# Minibinder variants against ribosomal protein S18-alanine N-acetyltransferase

The target is ribosomal protein S18-alanine N-acetyltransferase.

Target sequence: MIRRDMAEVLQIEDESFDFPWLEDDFIRCLRQRNCIGMCAEYEDRVVGFMIYELHKTRIYLLNLAVAEQMRRRGVGSQMIAKLIAKLSQQRRNRLLTEVRETNLDAQIFFRENGFRAISVLRGFYEDTPEDAYLMQYRHDPSTERRDSPMNRISRFAG

Starting binder: NNEGYELVVTLVLTNRGPPNDRIEDLYIIAVRGVTLAQRAFRMGKLNFEQAKERVERAKRKYEALMKEVGGDLVELSLKIELIPV

Predicted structure:
């Protein structure tokens, strides 16, 4: 995500949420070395974005939105697929996010993309009295050929 | 009101035991909860006393959950400051 994209990102954010992030919220996140912003573009315009944090064994999705006119065209699922592709059994093996209990569309979206609710975060939000669902996608080790003895080639190197 | 002030929160995890995914998850969630309280303060949805109580409650809750896993080897330290901008 580059500075030029910020205006388009802010517009998508504002149209997507009742309590949108402001520019300062994005700047505070993106100053952190482990916080990454990514945009989806179509016809030279930003049509979606996500902000995520890299942690030692997981990726935490902080924010994701798709422009209203581009919704239900697979943009969100394509962005999620990019994050899922970063997962592996040996490094980051799961993806986490929080979703408002009142945001049914987001809950359905994440479930359709292989996430499952694993916890309820009671009283999580400050702007409303609602809870959050903590949703998780766990890397499927079957995509890495389970039980393979190919292991430790890097072990010989170190 | 909250104009001209910033709520600064320092939340630091010390884990003297082995690395643990559950403890790290709880820390990330605690930081997210604190961030939401700081934002609510900036937006005027909470006054300072309310925001401070929410942050302190989050610290107590998540530290207790972490200690169920790591016992006395885990500590979550908290500092809250109201700073003029």
């Amino acid at each position: 995500m580059i500075r030029r994209d910020m205006a388009e990102v802010l517009q998508i954010e504002d149209e997507s949420f009742d309590f949108p992030w402001l520019e300062d919220d994005f700047i505070r996140c993106l100053r952190q070395r482990n916080c990454i912003g990514m945009c989806a573009e179509y016809e030279d315009r930003v049509v979606g974005f996500m902000i995520y944090e890299l942690h030692k064994t997981r990726i935490y999705l902080l924010n994701l939105a798709v422009a209203e006119q581009m919704r239900r065209r697979g943009v969100g699922s394509q962005m999620i697929a990019k994050l899922i592709a970063k997962l592996s059994q040996q490094r980051r093996n799961r993806l986490l996010t929080e979703v408002r209990e009142t945001n049914l569309d987001a809950q359905i979206f994440f479930r359709e993309n292989g996430f499952r609710a694993i916890s309820v975060l009671r009283g999580f939000y400050e702007d409303t009295p609602e809870d959050a669902y903590l949703m998780q996608y766990r890397h499927d080790p079957s995509t890495e050929r389970r039980d393979s003895p190919m292991n430790r080639i890097s072990r010989f190197a170190g | 009101n909250n104009e001209g002030y910033e709520l600064v929160v320092t939340l630091v995890l010390t884990n003297r035991g082995p690395p643990n995914d559950r403890i790290e998850d709880l820390y990330i969630i605690a930081v997210r909860g604190v961030t939401l309280a700081q934002r609510a303060f900036r937006m005027g949805k909470l006054n300072f006393e309310q925001a401070k109580e929410r942050v302190e409650r989050a610290k107590r809750k998540y530290e207790a959950l972490m200690k169920e896993v790591g016992g006395d080897l885990v500590e979550l330290s908290l500092k809250i400051e109201l700073i003029p901008v």

All structures and binding effects described here are computed, not measured.

## The first strand and the far end of helix 1

The first mutant carries E6Y. In the starting design, our initial parent, Glu6 on strand 1 forms a salt bridge with target Arg28. The change likely disfavors complex formation, so the parent stays. The mutant cannot be placed reliably on the target, perhaps because a neutral ring cannot replace the charge pair.

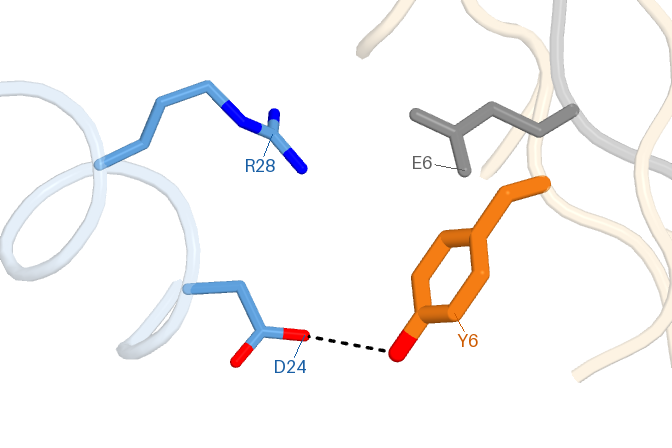
E6Y beside target Asp24 and Arg28, with the old side chain gray, the new one orange and target residues blue. These views use one predicted model apiece and draw its polar contacts as dashes; some don't hold up in repeat predictions, and the text doesn't count them.

N20D+A40Y alters binder Asn20, a loop residue with no lasting target contact, and Ala40, which rests against target Glu126 from helix 1. With both in place, the binder is predicted to underperform the parent. No dependable binding mode emerges. Tyrosine may be too bulky here, but its effect cannot be separated from the loop change.

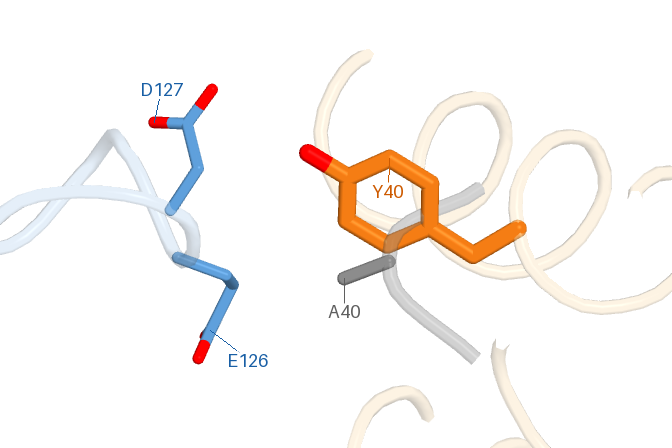
A40Y near target Glu126 and Asp127.

A37I enlarges a helix 1 alanine that only grazes target Glu126. If it is applied, predicted binding rises sharply, and this mutant becomes the parent. Ile37 packs against Glu126 and the binder shifts: its Ile29 reaches target Leu134, while its Glu24 and Arg54 stop packing against target Arg58 and Glu126, respectively. The larger side chain probably fills spare room and seats the helix better.

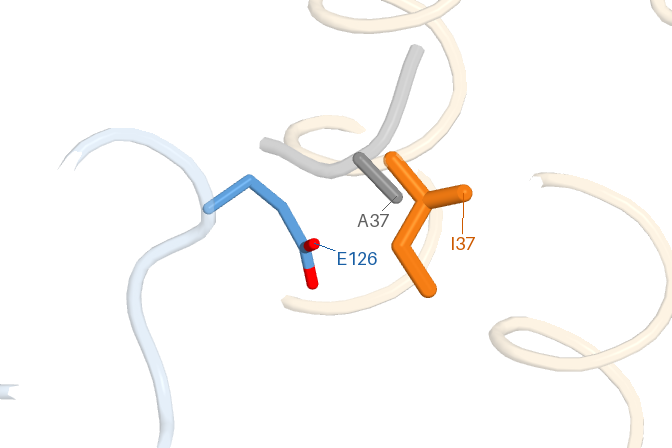
A37I beside target Glu126.

## Around target Arg28 and Arg58

E6D+E24A shortens the acid paired with target Arg28 and trims Glu24 on helix 1, now only brushing target Arg58. The pair likely leaves complex formation about unaffected and is not kept. Asp6 retains the salt bridge and Ala24 remains marginal, suggesting that charge matters more than length at position 6.

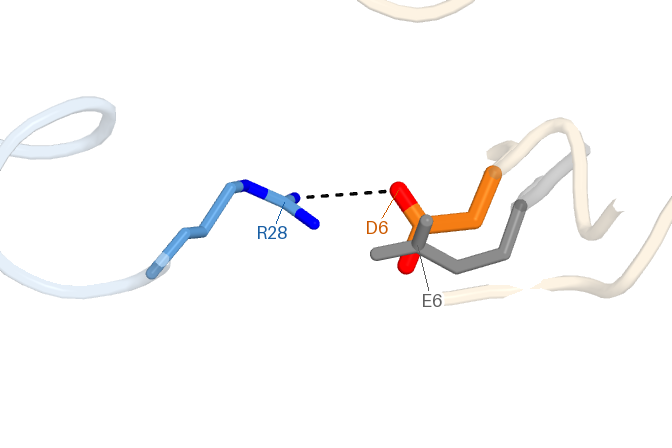
E6D beside target Arg28.

D25Q+I28T changes two helix 1 residues. Binder Asp25 pairs with target Arg58 and Arg94, while Ile28 lies against target His55, Arg58 and Tyr60. In the prediction, this mutant falls far short of the parent and has no well-defined placement. Lost charge, lost nonpolar surface or both could be responsible.

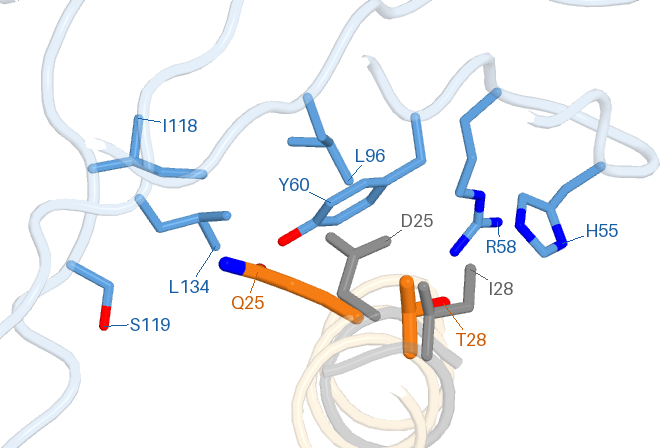
D25Q+I28T laid onto the parent's pose, near target His55, Arg58, Tyr60 and their neighbors.

E24I replaces the glutamate at the edge of target Arg58 with a branched hydrophobic residue. With this change, binding is expected to drop steeply. Ile24 does pack against Arg58, so the contacts do not explain the loss. Losing the charge seems an insufficient reason too, since alanine is tolerated in E6D+E24A.

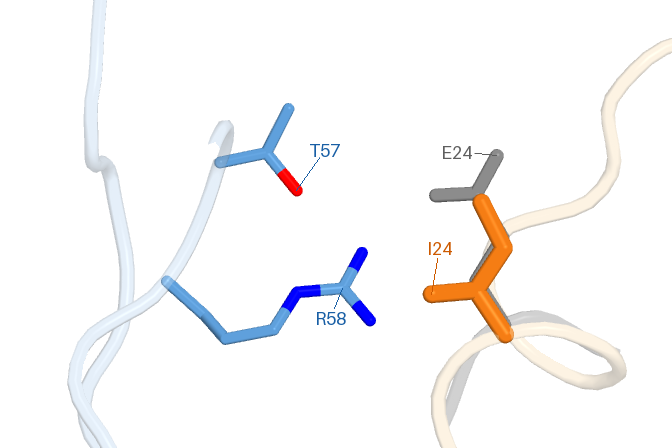
E24I beside target Thr57 and Arg58.

## Helix 1 along the target's loops and sheet

M43R replaces a helix 1 methionine that lightly touches target Leu22. It likely favors complex formation and is carried forward. Arg43 packs against Leu22 and forms a salt bridge with target Asp25. Nearby, binder Arg39 gains packing with target Trp21 and loses its hydrogen bond to the backbone of target Pro20. Arginine plausibly suits this spot because it offers both a nonpolar stem and a positive tip.

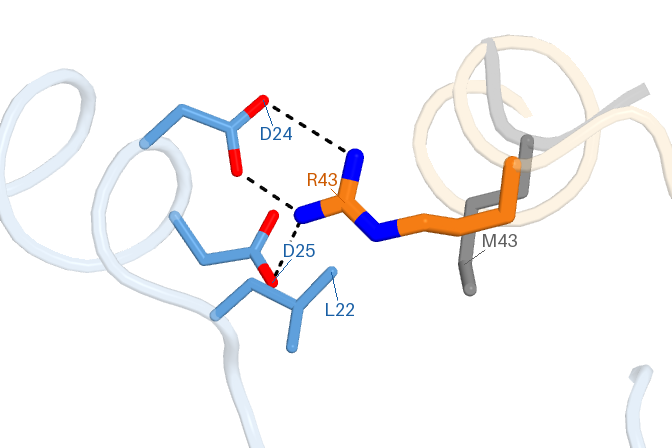
M43R with target Leu22, Asp24 and Asp25.

G33F adds a ring where the helix 1 glycine scarcely meets target Phe124. With it in place, the modelled binder underperforms the parent. Phe33 lies against target Leu121, Gly123 and Phe124, but binder Lys61 loses its hydrogen bond to the backbone of target Arg122. The rigid ring may fit this loop awkwardly despite the added contact.

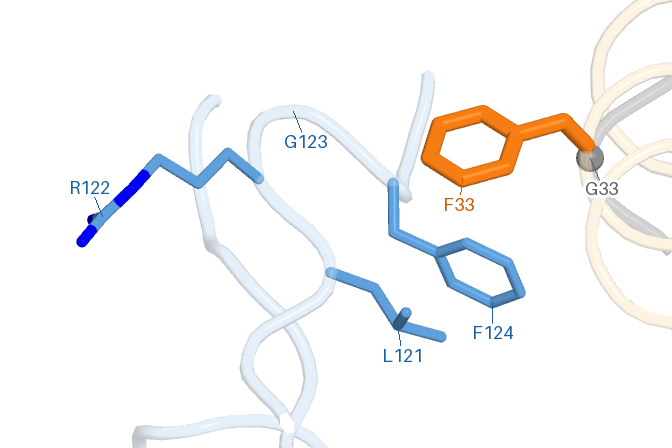
G33F beside target Leu121, Arg122, Gly123 and Phe124.

R32E reverses the charge of a helix 1 arginine that lies across target Tyr60, Leu62 and Phe124 and pairs with target Glu98. If it is applied, computed binding falls heavily, and no reliable complex emerges. Glutamate probably repels Glu98 and is too short to reproduce the packing.

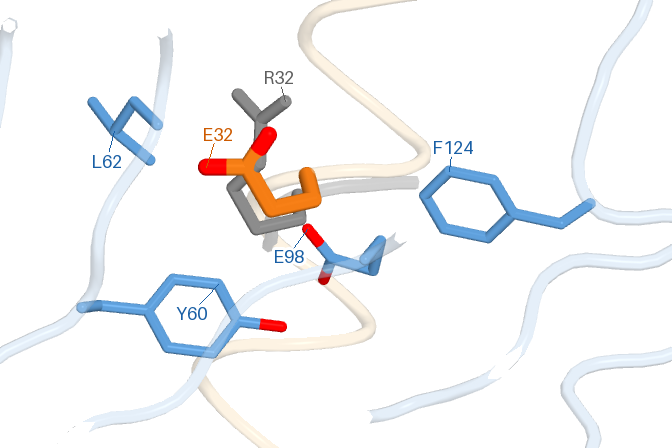
R32E among target Tyr60, Leu62, Glu98 and Phe124.

V31K+G33K puts lysines on helix 1 in place of Val31, which has no persistent target contact, and Gly33, which skims target Phe124. The pair likely favors complex formation and gives the new parent. Lys33 hydrogen-bonds to the backbone of target Gly123 and Phe124, packs against Phe124 and forms a salt bridge with target Glu126. Binder Arg32 gives up its own Phe124 packing. Lys31 stays out of the interface, which points toward Lys33, although neither change is tested alone.

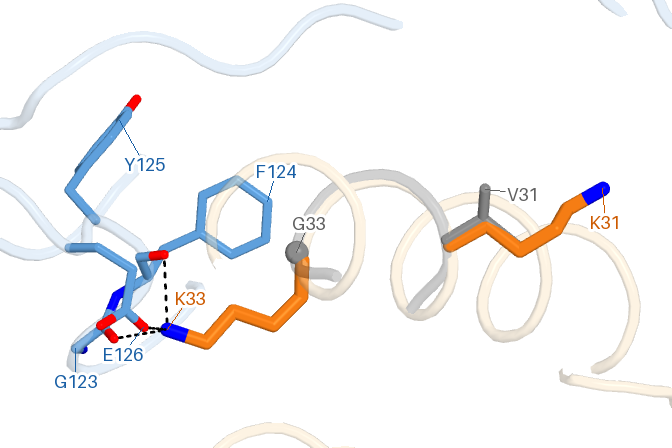
V31K+G33K with target Gly123, Phe124, Tyr125 and Glu126.

## Helix 2 and the acidic start of helix 1

K61E replaces the helix 2 lysine that hydrogen-bonds to the backbone of target Arg122. With it in place, the binder is predicted to roughly match the parent, which is retained. Glu61 makes no stable target contact, so the bond seems dispensable, and its loss is unlikely to explain G33F by itself.

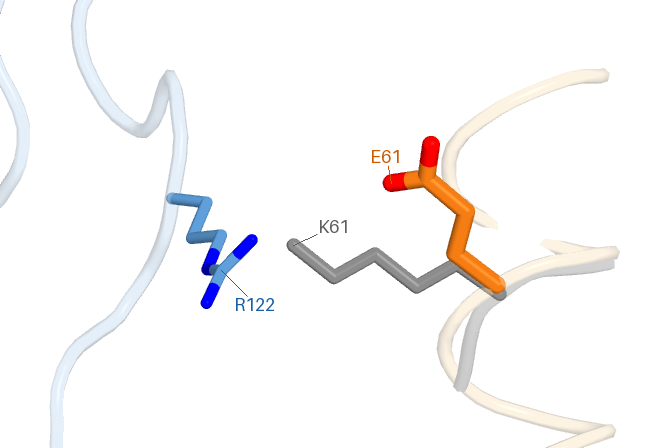
K61E near target Arg122.

D25G removes the binder side chain that pairs with target Arg58 and Arg94. If it is applied, expected binding stays about flat, and the parent is kept. Gly25 hardly reaches Arg58, but binder Asp21 switches from Arg58 to Arg94, and binder Glu24 hydrogen-bonds to the backbone of target Lys56 and Thr57. These neighbors may compensate. The result casts suspicion on I28T in D25Q+I28T, though glutamine need not behave like glycine.

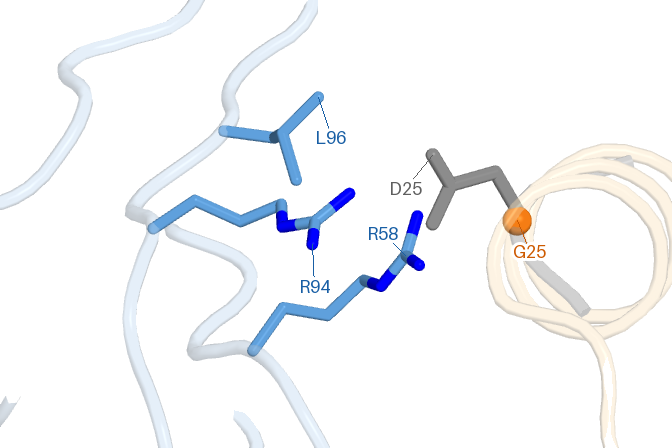
D25G with target Arg58, Arg94 and Leu96.

Y62W enlarges a helix 2 ring in glancing contact with target Leu121 and Phe124. It likely makes little difference to complex formation and is not adopted. Trp62 packs against Phe124, a contact that apparently adds little.

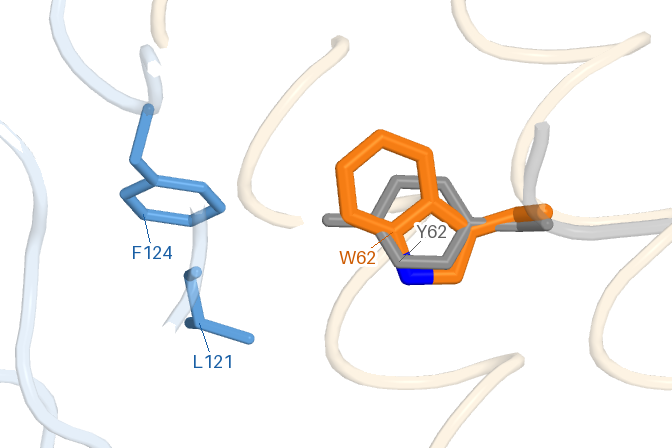
Y62W near target Leu121 and Phe124.

## The middle of helix 1

K33Y+S77T replaces the lysine that engages target Gly123, Phe124 and Glu126, along with a strand 2 serine outside the interface. With both in place, the binder is predicted to trail the parent by a wide margin. Tyr33 still packs against Phe124 and hydrogen-bonds to Glu126, but the salt bridge and backbone bonds are gone. That loss is the likeliest cause, although Thr77, also without a lasting target contact, could act through the fold.

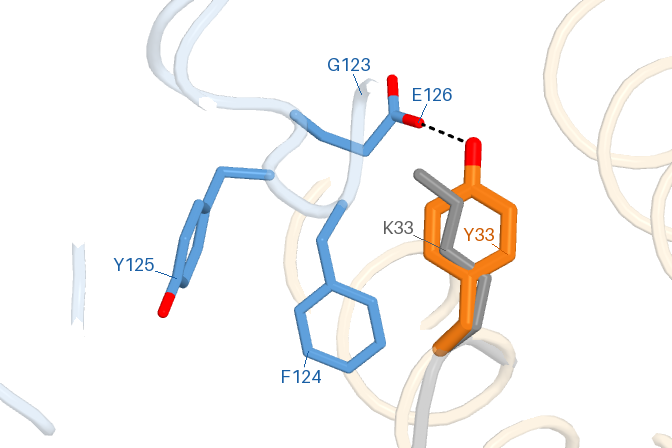
K33Y with target Gly123, Phe124, Tyr125 and Glu126.

I29K+R32E changes binder Ile29, nestled against target Leu121 and Leu134, and binder Arg32, which contacts target Tyr60, Leu62 and Glu98. If both are applied, predicted binding goes down greatly, and the binder's placement becomes uncertain. R32E alone is very damaging in an earlier parent, so the cost of putting lysine against the leucines cannot be judged.

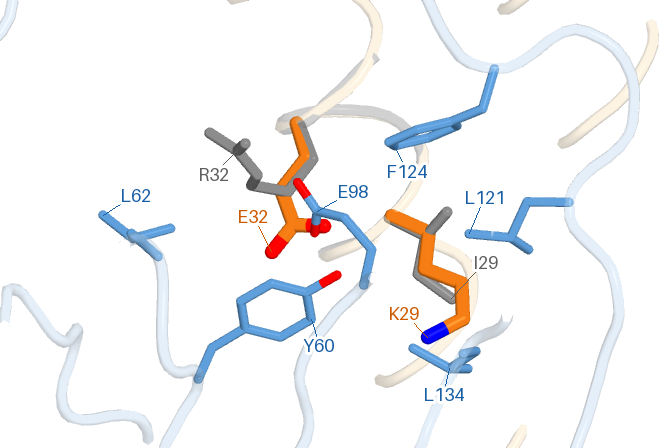
I29K+R32E laid onto the parent's pose, with target Tyr60, Leu62, Glu98, Leu121, Phe124 and Leu134.

## The whole interface

The best design of the series carries V31K+G33K+A37I+M43R. It is predicted to bind far better than the starting design, and its interface is modelled with confidence.

Final binder: NNEGYELVVTLVLTNRGPPNDRIEDLYIIAKRKVTLIQRAFRRGKLNFEQAKERVERAKRKYEALMKEVGGDLVELSLKIELIPV

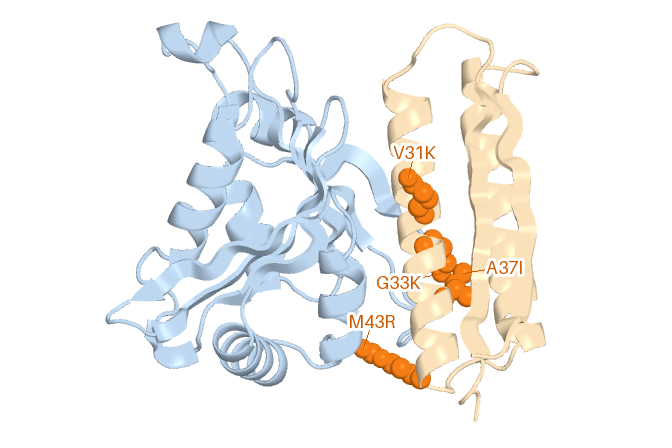
The final complex, with the target pale blue, the binder pale orange and side chains that differ from the start as orange spheres.

The predictions favor a binder whose helix 1 follows the target's pattern of charge. Acids at binder positions 21, 24 and 25 face target Arg58 and Arg94, apparently with some redundancy. Farther along, the helix is basic: Arg32 meets target Glu98, Lys33 meets target Glu126 and the adjacent loop backbone, and Arg39, Arg42 and Arg43 gather around target Asp25.

Nonpolar packing comes from binder Ile28 and Ile29 against the target's sheet, and from Leu36, Ile37 and the small Ala40 against its Phe124–Glu126 loop. Outside helix 1, an acid at position 6 suits target Arg28 and binder Arg54 pairs with target Glu126, while positions 61 and 62 tolerate the changes tried.

The predictions argue against an acid at binder position 32, tyrosine at 6, isoleucine at 24 and an aromatic ring at 33. Threonine at 28, lysine at 29 and tyrosine at 40 also merit caution, though each is seen only alongside another change.